The target was the 14 kDa zinc-binding protein from Eukaryota.

Target sequence: MSSEKEAALRRLDDSPTIFDKIIKKEIPSTVVYEDEKVLAFRDINPQAPTHILIIPKVKDGLTGLAKAEERHIEILGYLLYVAKVVAKQEGLEDGYRVVINDGPSGCQSVYHIHVHLLGGRQMNWPPG

Starting binder sequence: SREVTEEVFKQLLEAGLSEEDQKELLRLMIKAMMSSGNPEPAFRELSEFAAKYVKKELAEALLQAMRENPGVFQDVSLDAMDELMEIMRRRAQ

Predicted complex (target, then binder):
């Protein structure tokens, strides 16, 4: 199977990812926020003193931001709200950055939408 | 590249890893699958771990497969991770 065909298949909804194992508590993770809709946990490869991933527990076809439809507006808004709640819990009073990577050029590695919360240091401008 | 990744994980899971090395393998697989931005350090760590149990040339081929076909690596690793976790669960009973 070619790399191009493999990439297309990974963008399809409902394919299992490592995030499914984290949601099910099957592999170790450091959870910092959880409710019925959302899970937030520390990135195992932190790129800042605070680096947290915030995900919907139900993918609903959201392999990435590019797959968003109008029905997803509420969960997308809620993910950003949880980012704000978690930022306060983490003491990020001086500010933080919120990132959604989409697709290969956006450096998306797991095709289950996730919000990066980055903080605890000066963030650089421009990003990337 | 799928074949390389499958062969490496097959050999690692058959190597009779210690409990400590099973946990380390799981940690390294998670890091390599979840890396964003610059995944190269995580890829190298996993390759160096593999080199303790498989031929150096095969470990280097795994490293190249991770670089060239990260999606294929992730699919194969998800299956290998299921097997590793089952082995670890049986040990813990």
């Amino acid at each position: 199977m070619s790399s191009e065909k493999e990439a297309a298949l990974r963008r399809l909804d409902d394919s299992p990812t490592i995030f499914d194992k984290i949601i099910k508590k099957e592999i170790p993770s450091t959870v910092v926020y959880e409710d019925e809709k959302v899970l937030a946990f520390r990135d195992i490869n932190p790129q800042a003193p605070t680096h947290i991933l915030i995900i919907p527990k139900v993918k609903d076809g959201l392999t990435g931001l590019a797959k968003a439809e109008e029905r997803h507006i509420e969960i997308l808004g809620y993910l950003l709200y949880v980012a704000k709640v978690v930022a306060k819990q983490e003491g990020l009073e001086d500010g933080y950055r919120v990132v959604i990577n989409d697709g290969p050029s956006g450096c998306q590695s797991v095709y289950h939408i996730h919000v990066h919360l980055l903080g605890g240091r000066q963030m650089n401008w421009p990003p990337g | 590249s799928r074949e390389v990744t499958e062969e490496v994980f097959k050999q690692l899971l058959e190597a009779g890893l210690s409990e400590e090395d099973q946990k380390e393998l799981l940690r390294l697989m998670i890091k390599a699958m979840m890396s964003s931005g610059n995944p190269e350090p995580a890829f190298r760590e996993l390759s160096e771990f593999a080199a303790k149990y498989v031929k150096k040339e095969l470990a280097e081929a795994l490293l190249q497969a991770m670089r060239e076909n990260p999606g294929v690596f992730q699919d194969v690793s998800l299956d290998a991770m299921d097997e590793l976790m089952e082995i670890m669960r049986r040990r813990a009973q």

All structures here were predicted, and every binding outcome was computed from them rather than measured.

## Step 1: position 82

Note on D to G at binder position 82: predicted binding went down from the starting design, which served as the template (the best design so far). In helix 5, D82 had formed a salt bridge with target K21, whereas glycine made no lasting contact. Losing the charge pair probably mattered, and glycine may also have loosened the helix. The change was dropped.

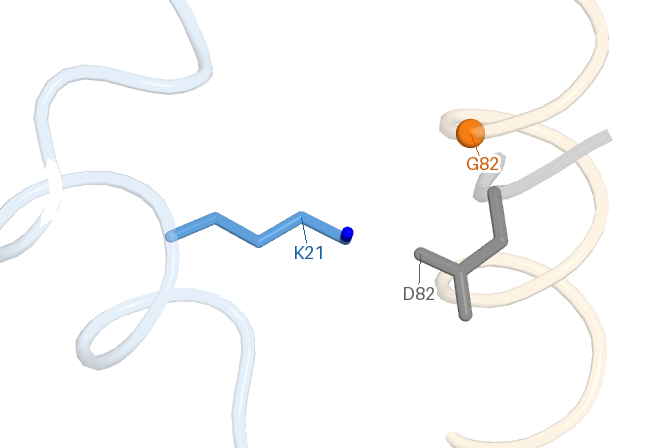
D to G at position 82 beside target K21, with the old side chain gray, the new one orange and the target's residues blue. Here and below, any dashes link polar atoms that lie close in one sampled model; the text follows the consensus of the predictions, so the two can differ.

## Step 2: positions 26 and 35

After L to D at position 26 and S to A at position 35, the binder was predicted to bind as before. L26 in helix 2 had grazed target I27 and P28, and aspartate lost that touch. Loop residue 35 gave up its hydrogen bond to target N45 but kept its backbone bond to target S109. The changes could have been individually neutral or could have cancelled out, and the template stayed as it was.

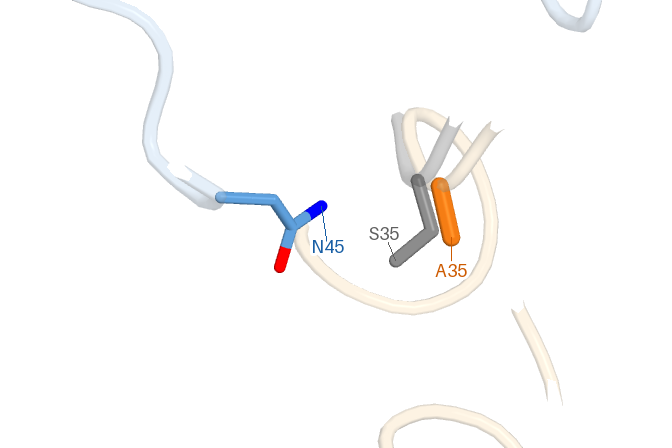
S to A at position 35, shown with target N45.

## Step 3: position 35

When S to A at position 35 was introduced alone, the modelled complex was tighter. Again the backbone bond to target S109 survived, while the bond to target N45 and the contact of binder M34 with target I22 disappeared. These losses did not explain the gain, though the result suggested that D26 had offset a benefit in step 2. A35 entered the template.

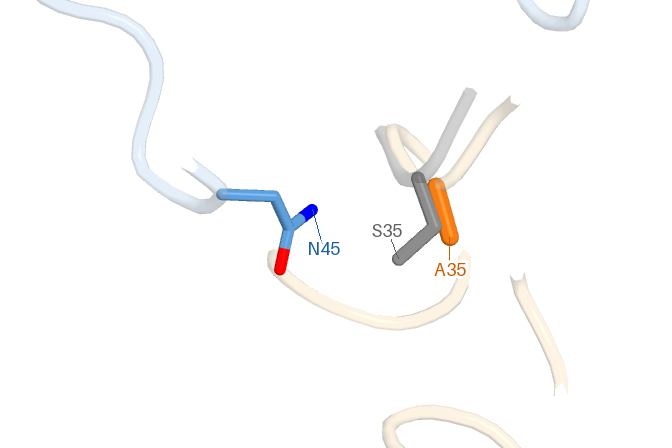
S to A at position 35, next to target N45.

## Step 4: position 36

With S to L at position 36, predicted affinity seemed far lower than the template's. The loop serine had only brushed target N101, C107 and S109. Leucine lay against target S109 and H116, but binder M34 lost a backbone bond to target S109, and binder M85 lost contact with target E26. A hydrocarbon side chain probably suited this polar site poorly, covering groups it could not hydrogen bond with. The template kept S36.

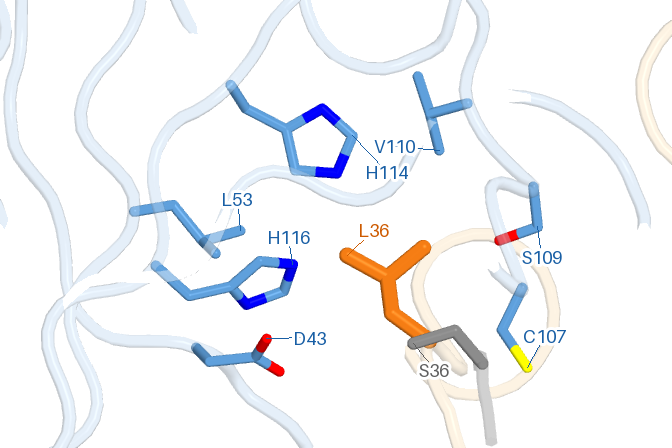
S to L at position 36, among target residues including C107, S109, H114 and H116.

## Step 5: position 33

For M to Q at position 33, the predicted outcome was no change in affinity. Both side chains reached from helix 2 to target I18. Glutamine is more polar but similar in length, which apparently sufficed for this contact. The template kept M33.

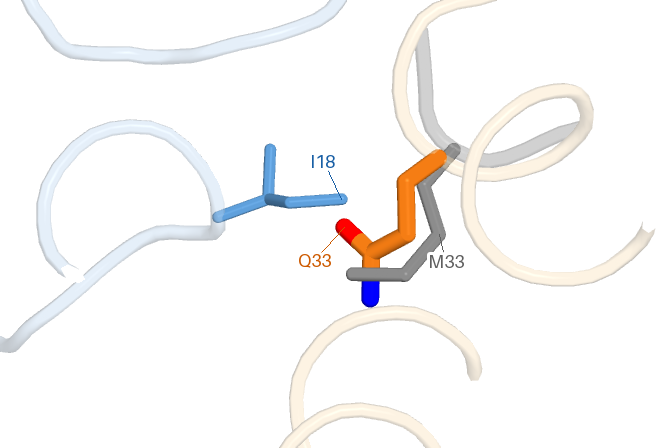
M to Q at position 33, with target I18.

## Step 6: position 30

Entry for I to V at position 30: relative to the template, computed binding persisted unchanged. I30 in helix 2 had touched target I18, I27 and I44. The shorter valine reached only I44 of these, and binder M34 also lost target I18. The hydrophobic patch seemed to tolerate a slightly smaller branched residue, but the change was not kept.

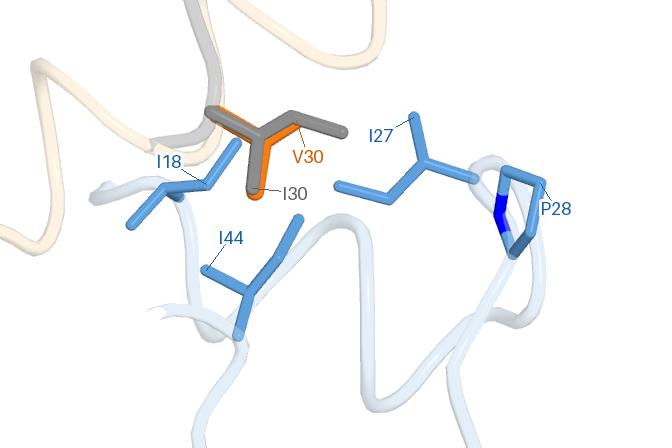
I to V at position 30, with target I18, I27, P28 and I44.

## Step 7: positions 35 and 82

Note on A to S at position 35 with D to Y at position 82: predicted binding went down sharply. In the template, A35 had made a backbone bond to target S109, and D82 had paired with target K21 despite lying near the like-charged target E26. The variant could not be placed reliably on the target, so its contacts were unknown. Undoing step 3 and removing the charge may both have contributed, and neither change was kept.

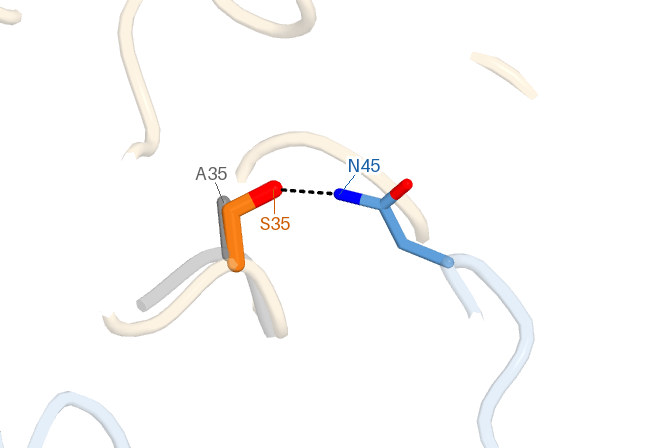
A to S at position 35, shown with target N45.

## Step 8: positions 2 and 34

After R to P at position 2 and M to Q at position 34, the binder was predicted to bind more loosely. In helix 1, proline touched target S3, where arginine had made no consistent contact. In helix 2, Q34 retained target I18 and I44 and added F19, but lost the backbone bond to target S109. Binder L78 also lost target I18, and binder M85 lost target E26. A polar amide among hydrophobic residues was a plausible cost, although its effect could not be separated from the proline's. Both changes were dropped.

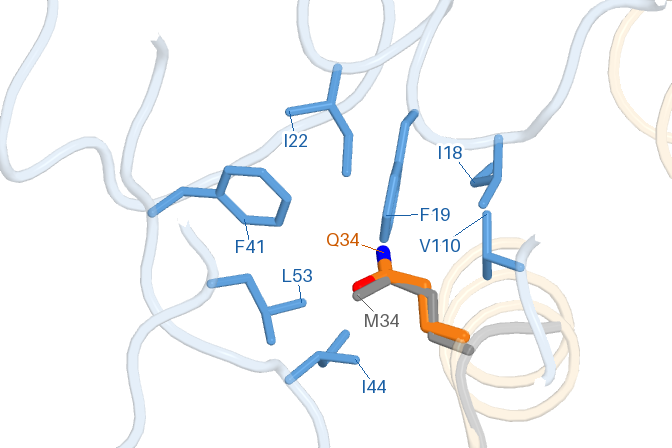
M to Q at position 34, among target residues including I18, F19 and I44.

## Step 9: positions 71 and 85

When G to D at position 71 and M to W at position 85 were introduced, the predicted complex was weaker. Both sat in helix 5. Unlike glycine, D71 engaged the target, touching its A7 and forming a salt bridge with its R11. M85 had rested on target K21, E26 and I27, but tryptophan only skimmed E26. Binder Q74 also lost its hydrogen bond to the backbone of target S109. The bulky ring may have fitted poorly, though this step did not isolate it. The template was unchanged.

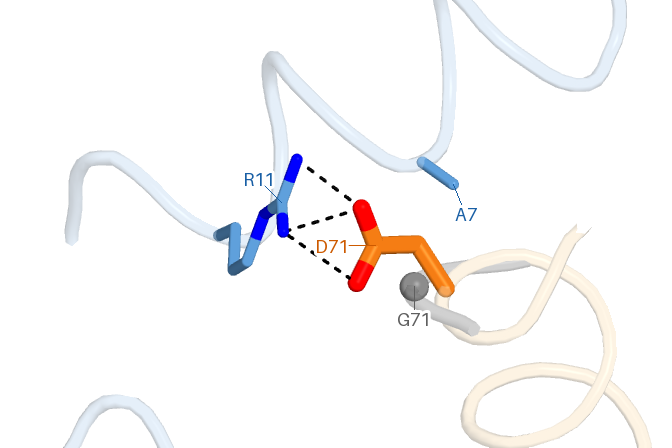
G to D at position 71, with target A7 and R11.

## Step 10: position 36

With S to E at position 36, predicted affinity appeared higher than the template's. Where serine had hardly reached the target, glutamate hydrogen bonded to target N101, S109, H114 and H116, as well as the S109 backbone. It also lay against target Q108, S109 and H114, although binder M34 lost its backbone bond to target S109. Set beside the leucine of step 4, this suggested that the site rewarded reach combined with the ability to accept hydrogen bonds. E36 joined A35 in the template.

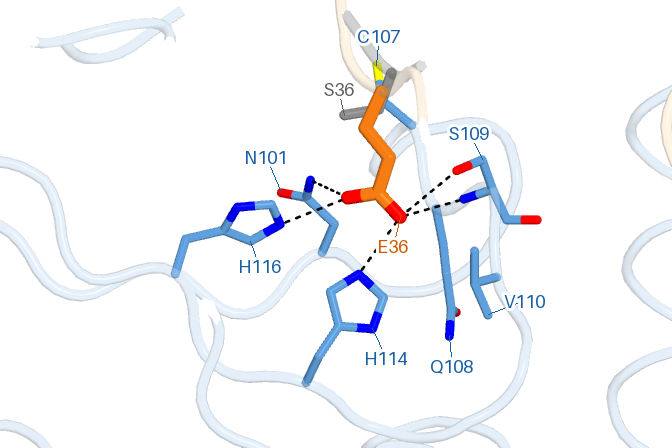
S to E at position 36, among target residues including N101, Q108, S109, H114 and H116.

## Step 11: positions 31 and 82

For K to H at position 31 with D to L at position 82, the predicted outcome was a large loss of affinity. K31 in helix 2 had lain against target I44 and made a backbone bond to target N45. Histidine touched and hydrogen bonded to N45 but left I44. L82 still met target K21, without a salt bridge. Binder M34 lost target I44 and binder M81 lost target K21, and gains elsewhere, such as binder L26 on target P28, evidently did not compensate. Either the lost packing or the lost charge could have been responsible, and both changes were discarded.

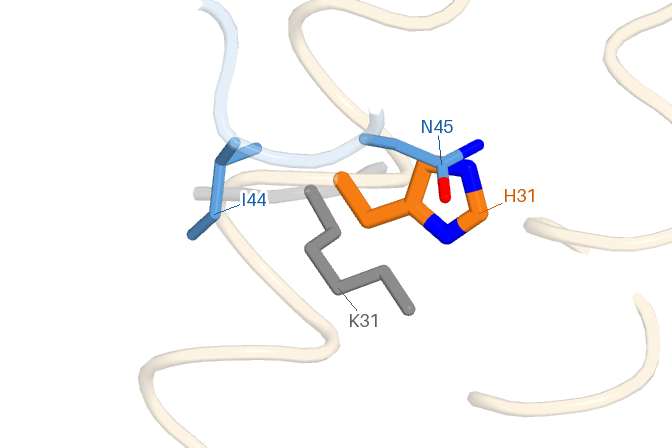
K to H at position 31, with target I44 and N45.

## Step 12: position 33

Entry for M to Q at position 33, now alongside E36: modelled binding stayed level with the template's. Glutamine again took over methionine's contact with target I18. Binder L26 gained target P28, while binder A35 lost its backbone bond to target S109. As in step 5, either side chain seemed adequate, and M33 remained.

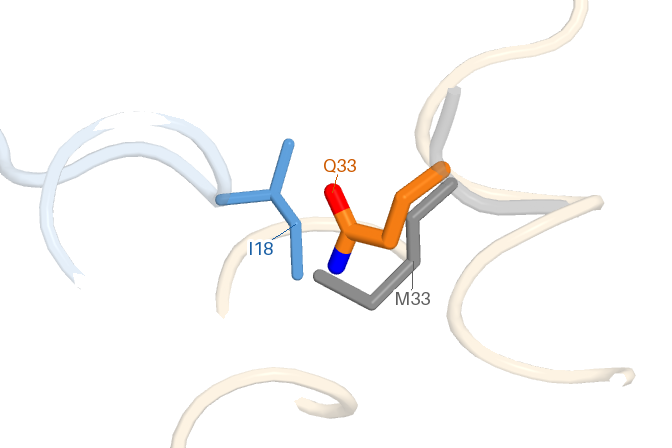
M to Q at position 33, beside target I18.

## Step 13: positions 27 and 69

Note on R to Y at position 27 with N to D at position 69: expected binding stayed put. In helix 2, tyrosine settled against target I44, which arginine had only grazed. Loop residue 69, previously without a stable contact, now put a negative charge near target E6, and binder D75 gained packing against target R10. Added packing and repulsion may have balanced, or both may have been minor. Neither change was kept.

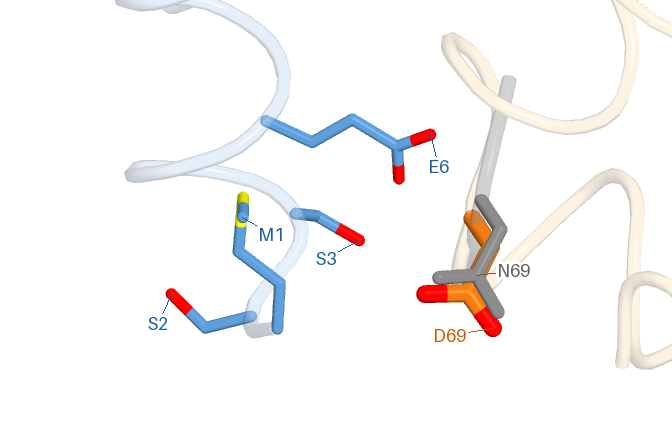
N to D at position 69, with target M1, S2, S3 and E6.

## Step 14: position 30

After I to V at position 30 was made in the E36 template, the binder was expected to bind as before. Valine held target I27 and I44 this time and lost only target I18. As in step 6, direct contact from this position to target I18 seemed dispensable. The template kept I30.

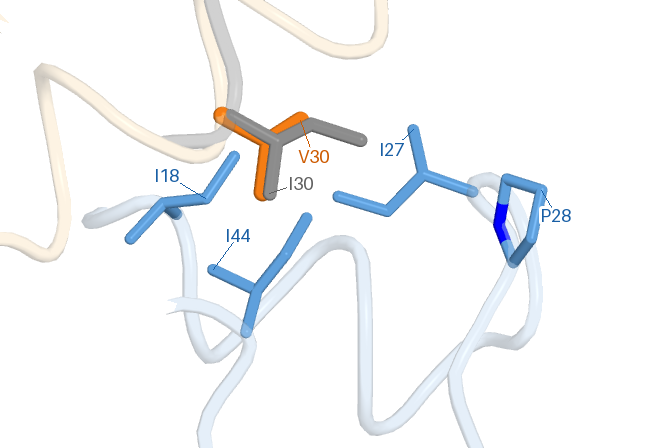
I to V at position 30, near target I18, I27, P28 and I44.

## Step 15: position 71

When G to D at position 71 was introduced alone, the complex was predicted to be no different in strength. In this template, G71 had made a backbone hydrogen bond to target R10. Aspartate exchanged it for packing against target A7 and R11 and a salt bridge with the latter, apparently an even trade. This pointed to W85 as the likelier cost in step 9, although the template had since changed. G71 stayed.

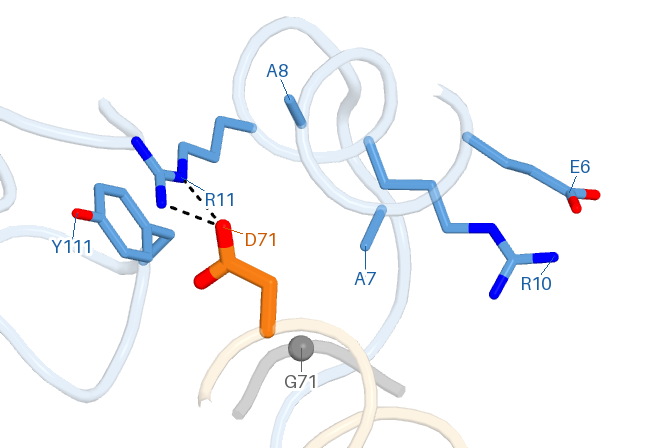
G to D at position 71, among target residues including A7, R10 and R11.

## Step 16: positions 70 and 85

With P to H at position 70 and M to L at position 85, computed affinity seemed higher than the template's. In helix 5, residue 70 swapped a faint contact with target S3 for one with target S109, and leucine rested on target I27 as methionine had. Binder L26 gained target P28, and binder M81 lost target I18. The contacts offered no clear explanation, and neither change could be credited alone. Both entered the template.

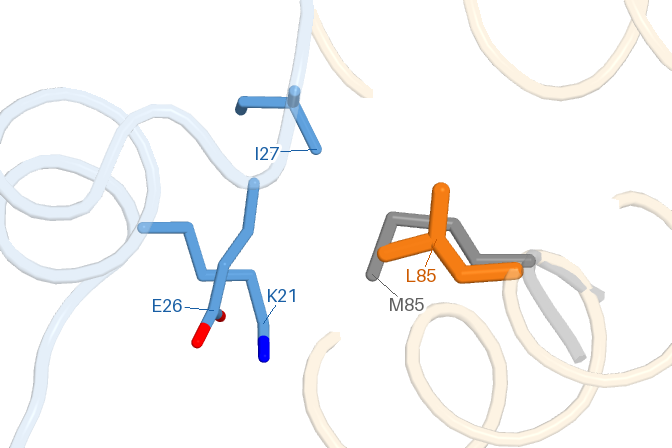
M to L at position 85, with target K21, E26 and I27.

## Step 17: position 68

For E to S at position 68, the predicted outcome was unaltered affinity. E68 in helix 4 had only skimmed target S3, and serine made no persistent contact. The position was probably too peripheral to matter much, and the template kept E68.

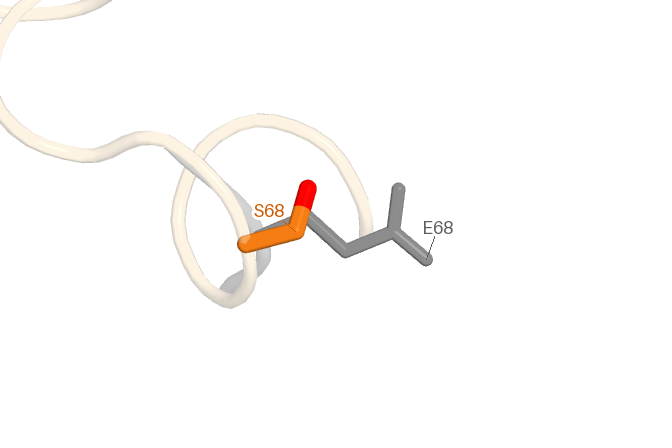
E to S at position 68, with no target residue close enough to be drawn.

## Step 18: positions 34 and 78

Entry for M to G at position 34 with L to F at position 78: relative to the template, predicted binding deteriorated. M34 had covered target I18, F19 and I44, whereas glycine merely brushed target N45, S109 and V110. In helix 5, F78 kept target T17 and K21 but traded target I18 for P16. Binder I30 also lost target I18, though binder M81 regained it. Poorer coverage of the hydrophobic patch was a likely cause, to which either change could have contributed. Both were dropped.

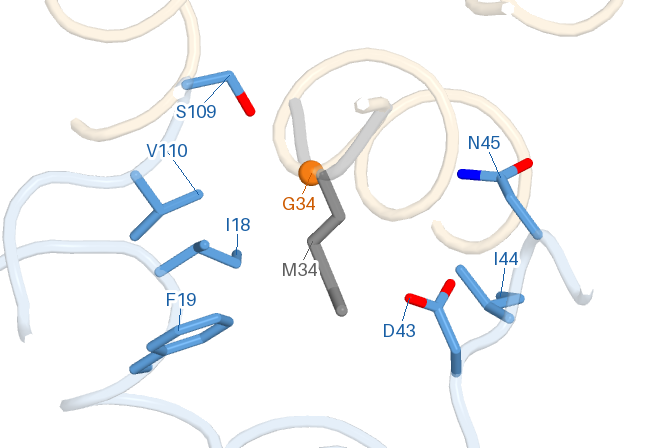
M to G at position 34, among target residues including I18, F19, I44 and S109.

## The final design and what the predictions favored

The highest-ranked variant was the template from step 16: SREVTEEVFKQLLEAGLSEEDQKELLRLMIKAMMAEGNPEPAFRELSEFAAKYVKKELAEALLQAMRENHGVFQDVSLDAMDELLEIMRRRAQ

It carried S to A at position 35, S to E at position 36, P to H at position 70 and M to L at position 85. Its predicted binding was far better than the starting design's, and its interface was modelled with confidence.

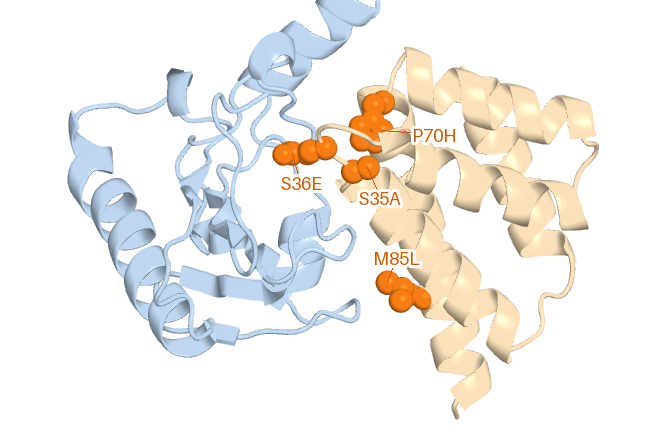
The whole final complex, with the target pale blue, the binder pale orange and the side chains that differ from the start as orange spheres.

The predictions favored a binder that covered the target's hydrophobic I18, F19, I27 and I44, using I30, M33 and M34 from helix 2 and L78, M81 and L85 from helix 5. Valine at position 30 and glutamine at position 33 were tolerated. In the binder's loop, the predictions favored alanine over serine at position 35, and at position 36 a glutamate able to hydrogen bond with target N101, S109, H114 and H116. Binder H70 and L85 were supported only as a pair.

Around this core, binder K31 met target I44 and N45, binder Q74 bonded to the backbone of target S109, and the acidic binder residues D75 and D82 paired with target R10 and K21, respectively. An added salt bridge from position 71 brought no predicted gain.

The clearest things to avoid were leucine at position 36 and glycine at position 82, and every variant lacking D82 ranked lower. Glutamine or glycine at position 34, histidine at 31, phenylalanine at 78 and tryptophan at 85 also appeared in designs with weaker predicted binding, though each was tested only alongside another change.